# Recognizing a helix and a strand on DOPA 4,5-dioxygenase

The site considered here, on DOPA 4,5-dioxygenase from Abyssibacter, sets nonpolar side chains among charged ones, across a helix, a loop and a short strand. An antibody Fv must cover the oily parts while compensating the nearby polar groups for any water it displaces.

Target sequence: MIVQAASHPAWFHLHIYFDAQTQATARQLRQQILMEDWPLAYVGTLIPHAIGPHPRPMFELHAASAHLDAVCARLEARRGPHSVLIHPVQADEYAAHTRDARWLGPALALRLDRL

Starting Fv: VH: QVQLQESGPGLVKPSETLSLTCTVSGGSINSNRIAWGWIRQPPGKGLEWIGSIYHSGSTYYNPSLKSRVTISVDTSKNQFSLKMNSMTAADTAVYYCARFRAITINNGPVLIPGRNTYWGQGTLVTVSS VL: QSALTQPPSVSGAPGQRVAISCTGSSANIGDDIEVHWYQQLPRTAPKLLIYGNTFRPSGVPDRFSGSQSGTSASLVITGLQPEDEADYFCQSYDESLNALVFGTGTKVTVL

Co-folded model of the target and the binder:
């Protein structure tokens, strides 16, 4: 089994950031994602504070690699003011949040020392 | 369009095991992100979720019924089934099978009703000697 | 075991507004735990009426609306019509039990 050589992660995490002024629109977006049955394996609840590497409040989505493009296209259309971090799930978490990360909207300065 | 149909005995003696089957048509029981559930309703009373099974084979049961309930799937027949042991008069109810969307929220799978939620017509099961 | 609490009955004249409450706890109704509503006509299976607190499936008239605040939810029927006479159940997910929970049910009577 050749796991280390694979360049195609099976899973991606997406983090949708908000602040006090945009918490209501984040909650509405999360509800739309759930009710419109987006091709996701996981939809987190809103975390109303910074946590771990995340410098702002956020909620988290998990998408299989096969569905990532569809999820990202929907997010680009619907995210409004919310920045979105997209990163692969992999052993090297630092690379996942830096080199291998993608952003929709303005990138945020992650708290990388908290990985 | 997905349709669900319950089948099984309408009468069960006290202490015996109820066995019901739900036949799924118009869609595969092995569909991704779908859960198949059993819900019951005593005559003139409310609805009670019994349990659900996911395409993965994972099962989740109402804690109050867990010790006597088994839900299983037969993909070759496109069916899922309910077995409930030790039936009593309190178990007399209409039994429904249903299809829900399923997604993990935080630590557990959650059944999310949506526009593609389907219920069977229900089957009355009476527990009587 | 746990049930969401609903009034046993409400009534109204045709054209009137009725509201049905659904009261739970922080384990089963909250900002991130959605409430769903079913209409059940006599001797039929429940029909999804509202999902995700406020969304209507295709074919459900806009005189049905839902809302959620704190640990409670509400279904409102405006312009009440004779065919609205039915039982109505709320439903959510209880995070402490990992279980679907239904409300106790409300019979709507059209006078």
């Amino acid at each position: 089994m050749i796991v280390q050589a694979a360049s195609h992660p099976a899973w991606f995490h997406l983090h949708i950031y908000f602040d006090a002024q945009t918490q209501a629109t984040a909650r509405q977006l999360r509800q739309q994602i759930l009710m419109e049955d987006w091709p996701l394996a996981y939809v987190g609840t809103l975390i109303p504070h910074a946590i771990g590497p995340h410098p702002r409040p956020m909620f988290e989505l998990h998408a299989a690699s096969a569905h990532l493009d569809a999820v990202c296209a929907r997010l680009e259309a619907r995210r409004g003011p919310h920045s979105v971090l997209i990163h692969p799930v992999q052993a090297d978490e630092y690379a996942a949040h830096t080199r291998d990360a993608r952003w929709l909207g303005p990138a945020l300065a992650l708290r990388l020392d908290r990985l | 369009q997905v349709q669900l149909q319950e089948s099984g005995p309408g009468l069960v003696k006290p202490s015996e095991t109820l066995s019901l089957t739900c036949t799924v048509s118009g869609g595969s029981i092995n569909s991704n992100r779908i859960a198949w559930g059993w819900i019951r309703q005593p005559p003139g009373k409310g609805l009670e979720w019994i349990g659900s099974i996911y395409h993965s084979g994972s099962t989740y049961y109402n804690p109050s019924l867990k010790s006597r309930v088994t839900i299983s799937v037969d993909t070759s027949k496109n069916q899922f089934s309910l077995k409930m042991n030790s039936m009593t008069a309190a178990d007399t109810a209409v039994y429904y099978c249903a299809r829900f969307r399923a997604i993990t929220i935080n630590n557990g799978p959650v059944l999310i009703p949506g526009r593609n939620t389907y219920w069977g017509q229900g089957t009355l099961v009476t527990v009587s000697s | 075991q746990s049930a969401l609490t609903q009034p046993p009955s409400v009534s109204g004249a045709p054209g009137q507004r009725v509201a049905i409450s659904c009261t739970g706890s922080s384990a089963n109704i909250g900002d991130d735990i959605e409430v769903h509503w079913y209409q059940q006509l006599p001797r039929t299976a429940p029909k999804l009426l509202i999902y995700g607190n406020t969304f209507r499936p295709s074919g459900v008239p806009d005189r049905f609306s839902g809302s959620q605040s704190g640990t409670s939810a509400s279904l409102v029927i405006t312009g009440l019509q004779p065919e609205d006479e039915a039982d109505y159940f709320c439903q959510s997910y209880d995070e402490s039990l990992n279980a679907l929970v239904f409300g106790t049910g409300t019979k709507v009577t059209v006078l």

All structures and outcomes here are computed, and none has been confirmed by experiment. Residues are numbered sequentially along each chain, not by an antibody scheme. Each mutant is made from, and compared with, the working design, meaning the best so far.

## The heavy-chain CDR3 and its light-chain neighbours

Heavy-chain N106G with light-chain D31E brings a decline in predicted affinity. In the starting design, heavy-chain Asn106 hydrogen-bonds to target Tyr42 and Thr45, and light-chain Asp31 rests against target Arg27. The mutant cannot be placed reliably, so its contacts offer no explanation.

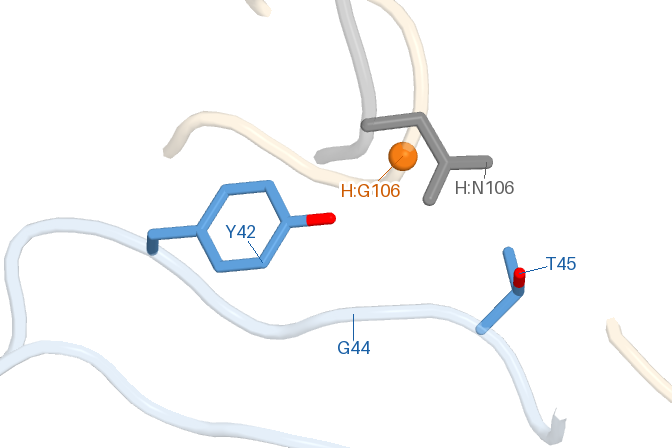
Heavy-chain N106G, with the old side chain in gray, the new residue in orange, and target Tyr42, Gly44 and Thr45 in blue. Throughout, dashed lines are the polar contacts of just the one model drawn; the discussion ignores those that don't recur across predictions.

Following heavy-chain Y54L/T104Y, the Fv is predicted to bind more strongly, and both edits are kept. Like the threonine before it, heavy-chain Tyr104 lies against target Tyr42 and pairs backbone to backbone with target Val43. Its ring may offer a broader packing surface, although an indirect effect from heavy-chain position 54, which makes no lasting contact, is possible. The gain comes despite heavy-chain Asn106 losing its bond to the target Thr45 backbone.

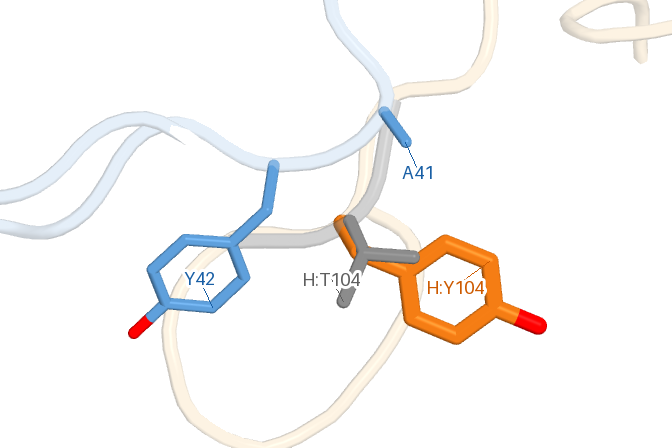
Heavy-chain T104Y beside target Ala41 and Tyr42.

For heavy-chain I105T with light-chain G52S, we expect weaker binding than the working design's. Heavy-chain Thr105 gives up the isoleucine's packing against target Leu34, light-chain Ser52 lacks the glycine's backbone hydrogen bond to target Gln31, and light-chain Glu34 leaves target Met35. Either edit could loosen the fit against the helix.

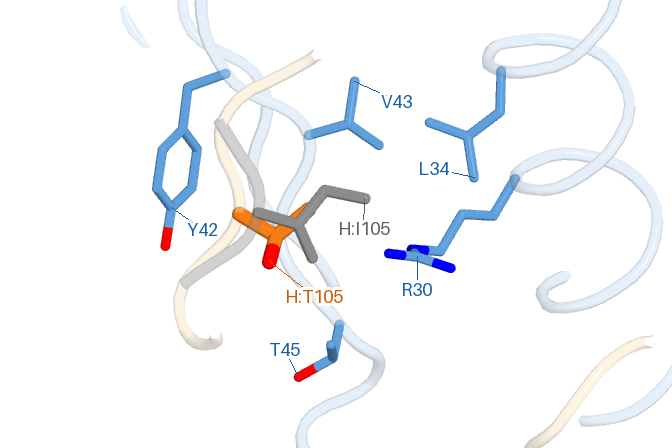
Heavy-chain I105T among target Arg30, Leu34, Tyr42 and Val43.

## The light-chain CDR1 along the helix

The mutant combining heavy-chain N106G/P113A with light-chain D31E/E34F is modelled as a far weaker binder. Light-chain Phe34 adds contact with target Leu34, but polar links disappear elsewhere: heavy-chain Tyr104 to target Val43, light-chain Asp32 to target Arg27, and light-chain Gly52 to target Gln31. Such scattered losses suggest a shifted fit that cannot be traced to one edit.

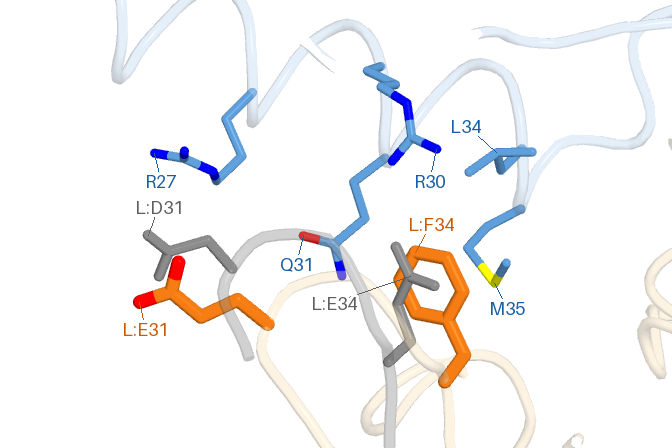
Light-chain D31E/E34F facing target Arg27, Gln31, Leu34 and Met35.

With heavy-chain R115N and light-chain D32I/Y51S/F55Y, the computed association deteriorates sharply, and no dependable complex emerges. Isoleucine cannot reproduce the salt bridges from light-chain Asp32 to target Arg27 and Arg30, and serine lacks the ring that light-chain Tyr51 lays against target Met35. Both are plausible costs.

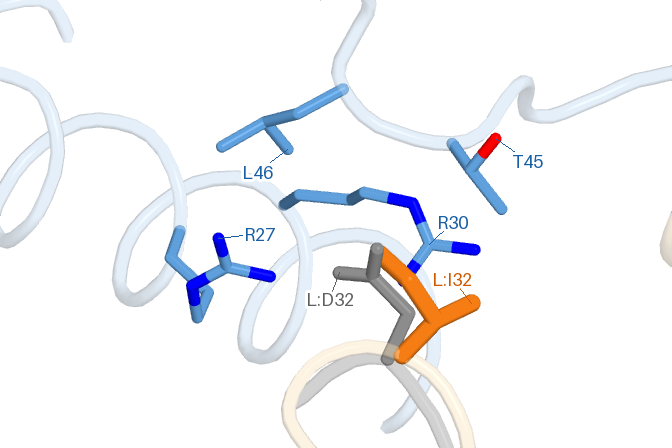
Light-chain D32I, overlaid on the earlier design's pose, near target Arg27, Arg30 and Thr45.

The model estimates that light-chain E34Y boosts binding, and it joins the working design. The glutamate touched target Gln31 and Met35; tyrosine keeps these contacts, reaches target Leu34 and hydrogen-bonds to target Arg30. A ring with a polar tip appears well matched to a nonpolar patch bordered by charge.

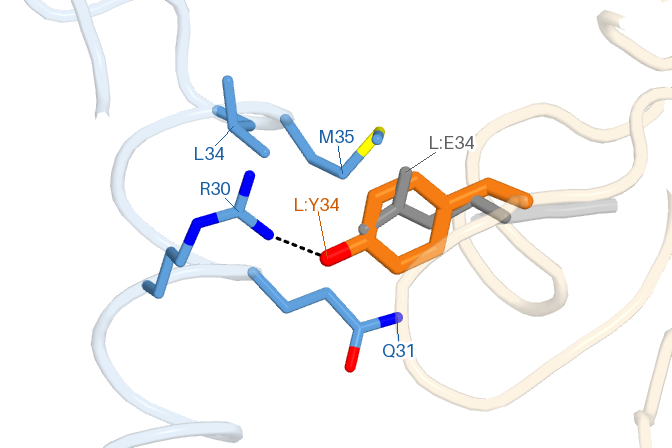
Light-chain E34Y against target Arg30, Gln31, Leu34 and Met35.

## The charged flanks

Heavy-chain R101K with light-chain D32Y gives a steep decline in predicted affinity. Heavy-chain Arg101 had paired with target Asp37 and hydrogen-bonded to the target Leu34 backbone, a double role that lysine may fill poorly. The light-chain edit removes the charge facing target Arg27 and Arg30. Without a trustworthy structure of the mutant, these explanations remain tentative.

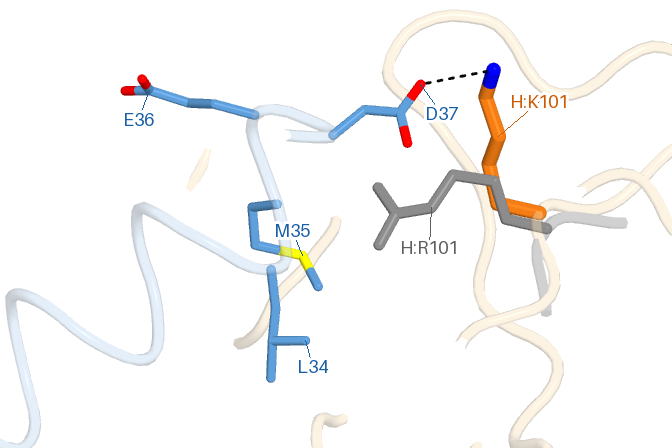
Heavy-chain R101K near target Leu34, Met35, Glu36 and Asp37.

Following heavy-chain R33K and light-chain Y34W, modelled binding is weaker. Lysine loses the salt bridge to target Asp37. Tryptophan still covers the helix but hydrogen-bonds to target Gln31 instead of Arg30, while heavy-chain Ile103 and Tyr104 lose packing. New polar contacts elsewhere, including a salt bridge from light-chain Asp31 to target Arg27, apparently fail to compensate.

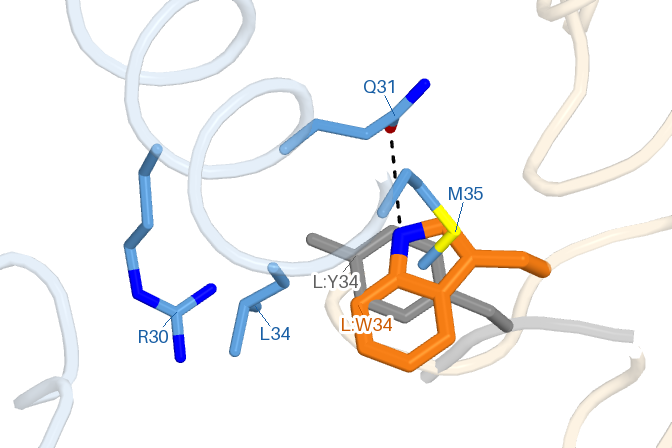
Light-chain Y34W beside target Arg30, Gln31, Leu34 and Met35.

## The nonpolar centre

For heavy-chain I103V/I112L with light-chain D31E/P57A, we expect stronger binding, and all four edits are carried forward. Light-chain Glu31 gains a salt bridge to target Arg27, plausibly through its longer reach. Heavy-chain Val103 retains target Leu34 and Val43 but releases Tyr42, heavy-chain Leu112 stays on target Met35, and light-chain position 57 makes no persistent contact. The salt bridge is an attractive explanation, but it is not tested alone.

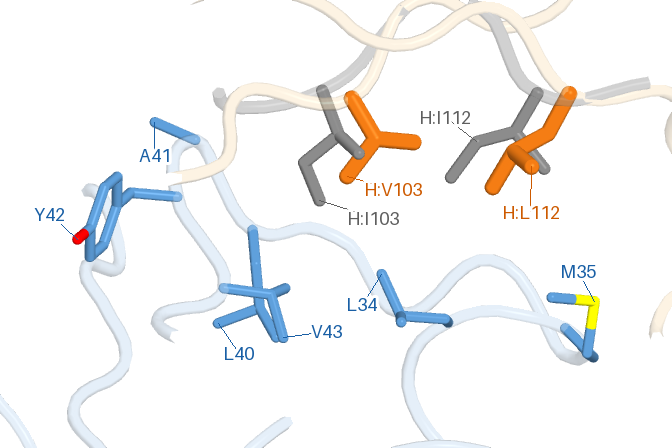
Heavy-chain I103V/I112L with target Leu34, Met35, Tyr42 and Val43.

The mutant carrying heavy-chain L112Q and light-chain F55P is predicted to be much the weaker binder. Both original residues lay against target Met35, and the phenylalanine also covered target Gln31 and Gln32. No reliable arrangement is found, but a polar amide and a backbone-constraining proline probably make a poor enclosure for methionine.

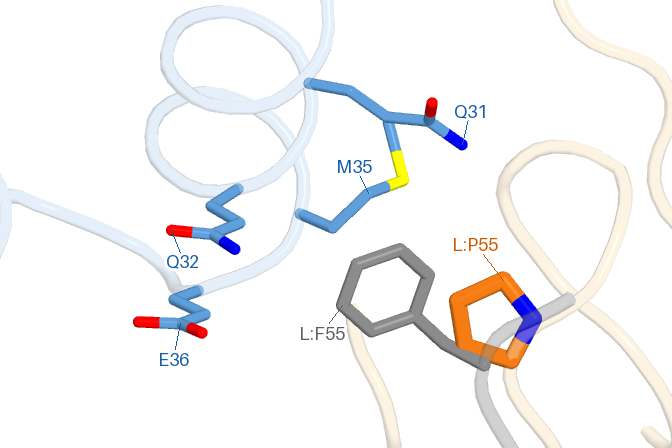
Light-chain F55P near target Gln31, Gln32, Met35 and Glu36.

With heavy-chain V103I, the computed association seems to hold, and the working design keeps valine. Either side chain meets target Leu34 and Val43, so the extra carbon appears to matter little. This reversal suggests that the earlier gain owes more to the edits that accompanied I103V.

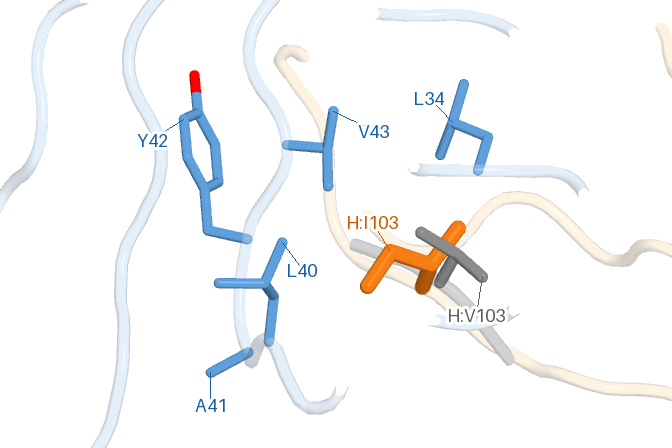
Heavy-chain V103I among target Leu34, Leu40, Tyr42 and Val43.

## Polar contacts on the loop, strand and helix

The model estimates that heavy-chain R33Y/Y104E/L112F with light-chain Y34F greatly diminishes binding. Heavy-chain Tyr33 trades the salt bridge with target Asp37 for packing against target Pro39, Leu40, Ala41 and His67, and light-chain Phe34 cannot hydrogen-bond to target Arg30. Heavy-chain Glu104 adds a backbone bond to target Ala41, and heavy-chain Phe112 reaches target Leu34. Wider contact, it seems, need not repay the loss of well-matched polar partners.

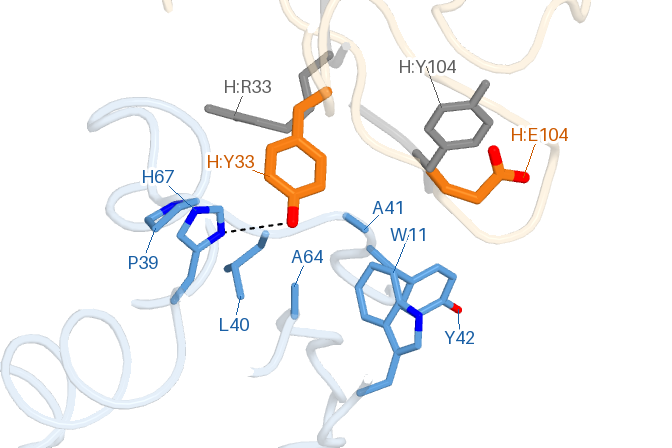
Heavy-chain R33Y/Y104E with target Pro39, Leu40, Ala41, Tyr42 and His67.

Heavy-chain N106G alone produces no clear change in predicted affinity and is not adopted. The hydrogen bond to target Thr45 goes, and glycine only grazes target Tyr42, so that bond appears dispensable here. This mutant contains both edits that together set back the starting design, which suggests that their effect depends on the surrounding sequence.

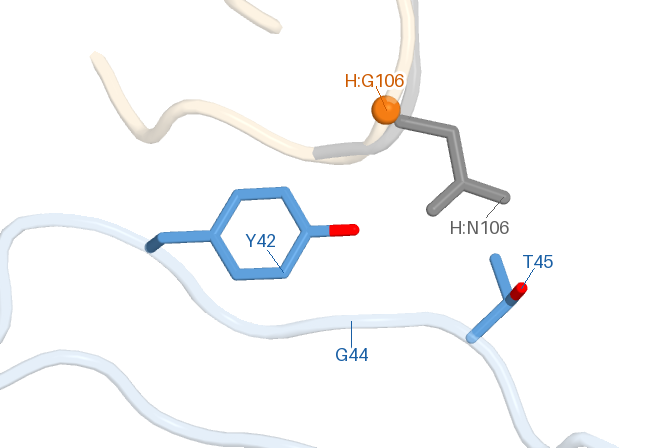
Heavy-chain N106G beside target Tyr42, Gly44 and Thr45.

Following light-chain Y34F, the Fv is predicted to bind more weakly. The ring still covers target Gln31, Leu34 and Met35, but the hydrogen bond to target Arg30 is gone. Since only a hydroxyl has been removed, the comparison points to that bond as part of tyrosine's advantage.

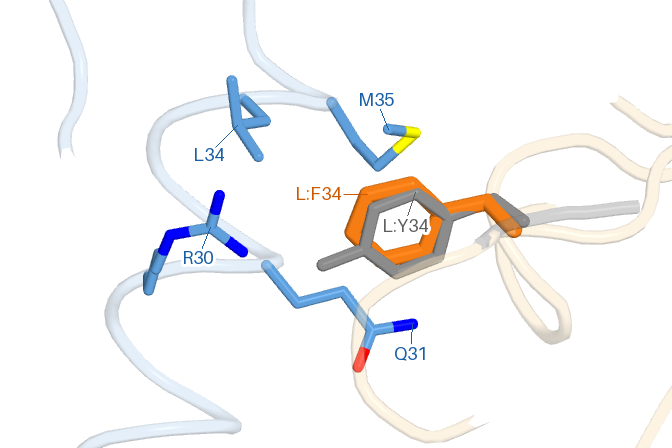
Light-chain Y34F facing target Arg30, Gln31, Leu34 and Met35.

## Around the helix

For light-chain D32S/Y51R, we expect far weaker binding than the working design's. Serine forfeits the salt bridges to target Arg27 and Arg30, whereas arginine maintains contact with target Met35 and bonds to its backbone. Lost charge pairing is the likelier cause, though the arginine may carry its own cost.

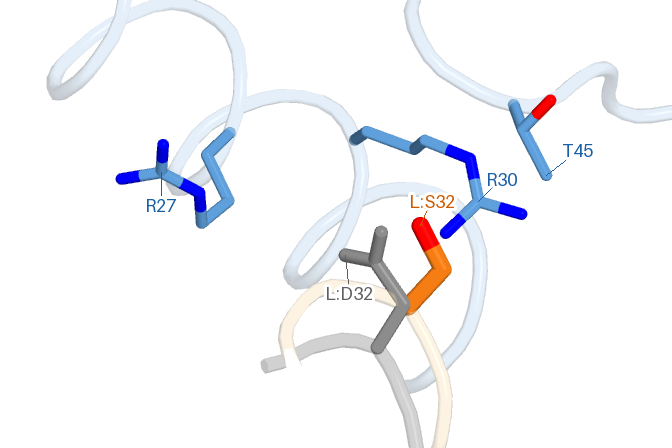
Light-chain D32S near target Arg27, Arg30 and Thr45.

The heavy-chain R101N/I105L mutant is modelled as a much weaker binder. Asparagine still touches target Asp37 but loses the salt bridge, along with the bond to the target Leu34 backbone. Leucine meets target Val43, where isoleucine met target Leu34. Lost charge and displaced packing may both contribute.

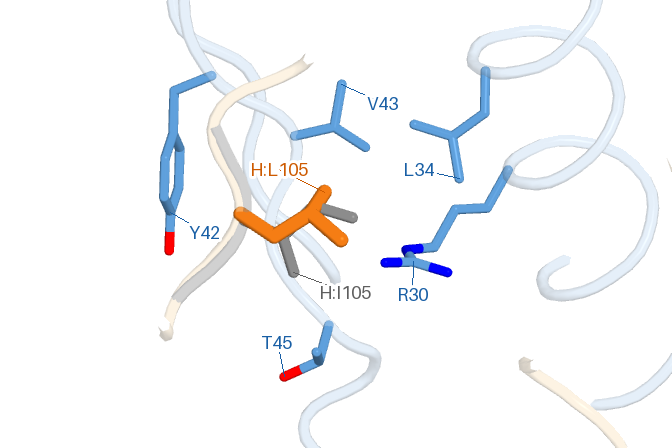
Heavy-chain I105L among target Arg30, Leu34, Tyr42 and Val43.

With heavy-chain Y104G and light-chain Y51M/G52E/N53D, the predicted association deteriorates severely. The edits remove rings that lay against target Tyr42 and Met35, and introduce acids where light-chain Gly52 bonded to target Gln31. The mutant's placement is too uncertain to show which change matters.

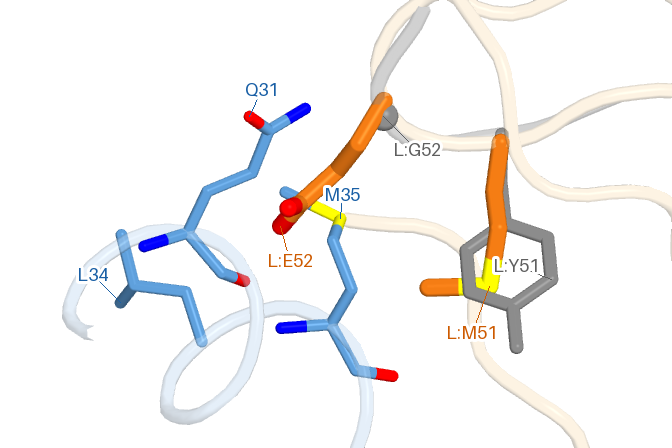
Light-chain Y51M/G52E, overlaid on the earlier design's pose, beside target Gln31, Leu34 and Met35.

## The interface as a whole

The best design carries heavy-chain Y54L/I103V/T104Y/I112L and light-chain D31E/E34Y/P57A. Its predicted binding is far better than that of the starting Fv, although the interface is modelled with only moderate confidence.

Final Fv: VH: QVQLQESGPGLVKPSETLSLTCTVSGGSINSNRIAWGWIRQPPGKGLEWIGSILHSGSTYYNPSLKSRVTISVDTSKNQFSLKMNSMTAADTAVYYCARFRAVYINNGPVLLPGRNTYWGQGTLVTVSS VL: QSALTQPPSVSGAPGQRVAISCTGSSANIGEDIYVHWYQQLPRTAPKLLIYGNTFRASGVPDRFSGSQSGTSASLVITGLQPEDEADYFCQSYDESLNALVFGTGTKVTVL

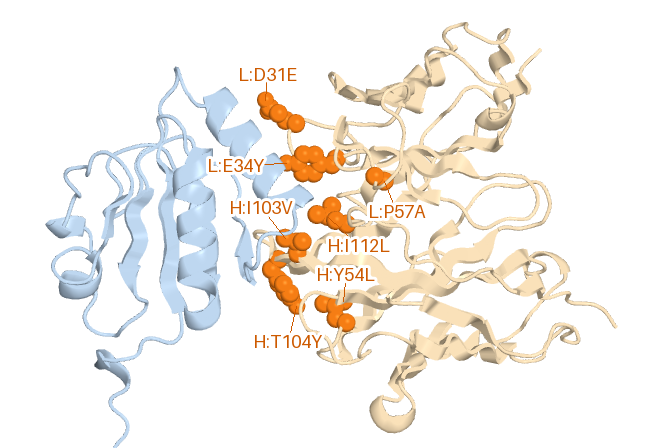
The final complex, with the target in pale blue, the Fv in pale orange and side chains that differ from the start as orange spheres.

The predictions favor a nonpolar centre held between complementary charges. On one flank, light-chain Glu31 meets target Arg27, and light-chain Asp32 meets target Arg27 and Arg30; on the other, heavy-chain Arg33 and Arg101 meet target Asp37. Between them, target Leu34 takes heavy-chain Ile105 and either valine or isoleucine at heavy-chain position 103, while heavy-chain Leu112 and light-chain Tyr51 and Phe55 surround target Met35. Heavy-chain Tyr104 lies along the strand, and light-chain Gly52 offers its backbone to target Gln31. The clearest single preference is for tyrosine at light-chain position 34, covering the helix and bonding to target Arg30.

The predictions disfavor removing that hydroxyl. On the less direct evidence of combined edits, they also argue against neutralizing the flanking charges, exchanging those arginines for lysine, or putting small or polar residues in place of the central packing groups.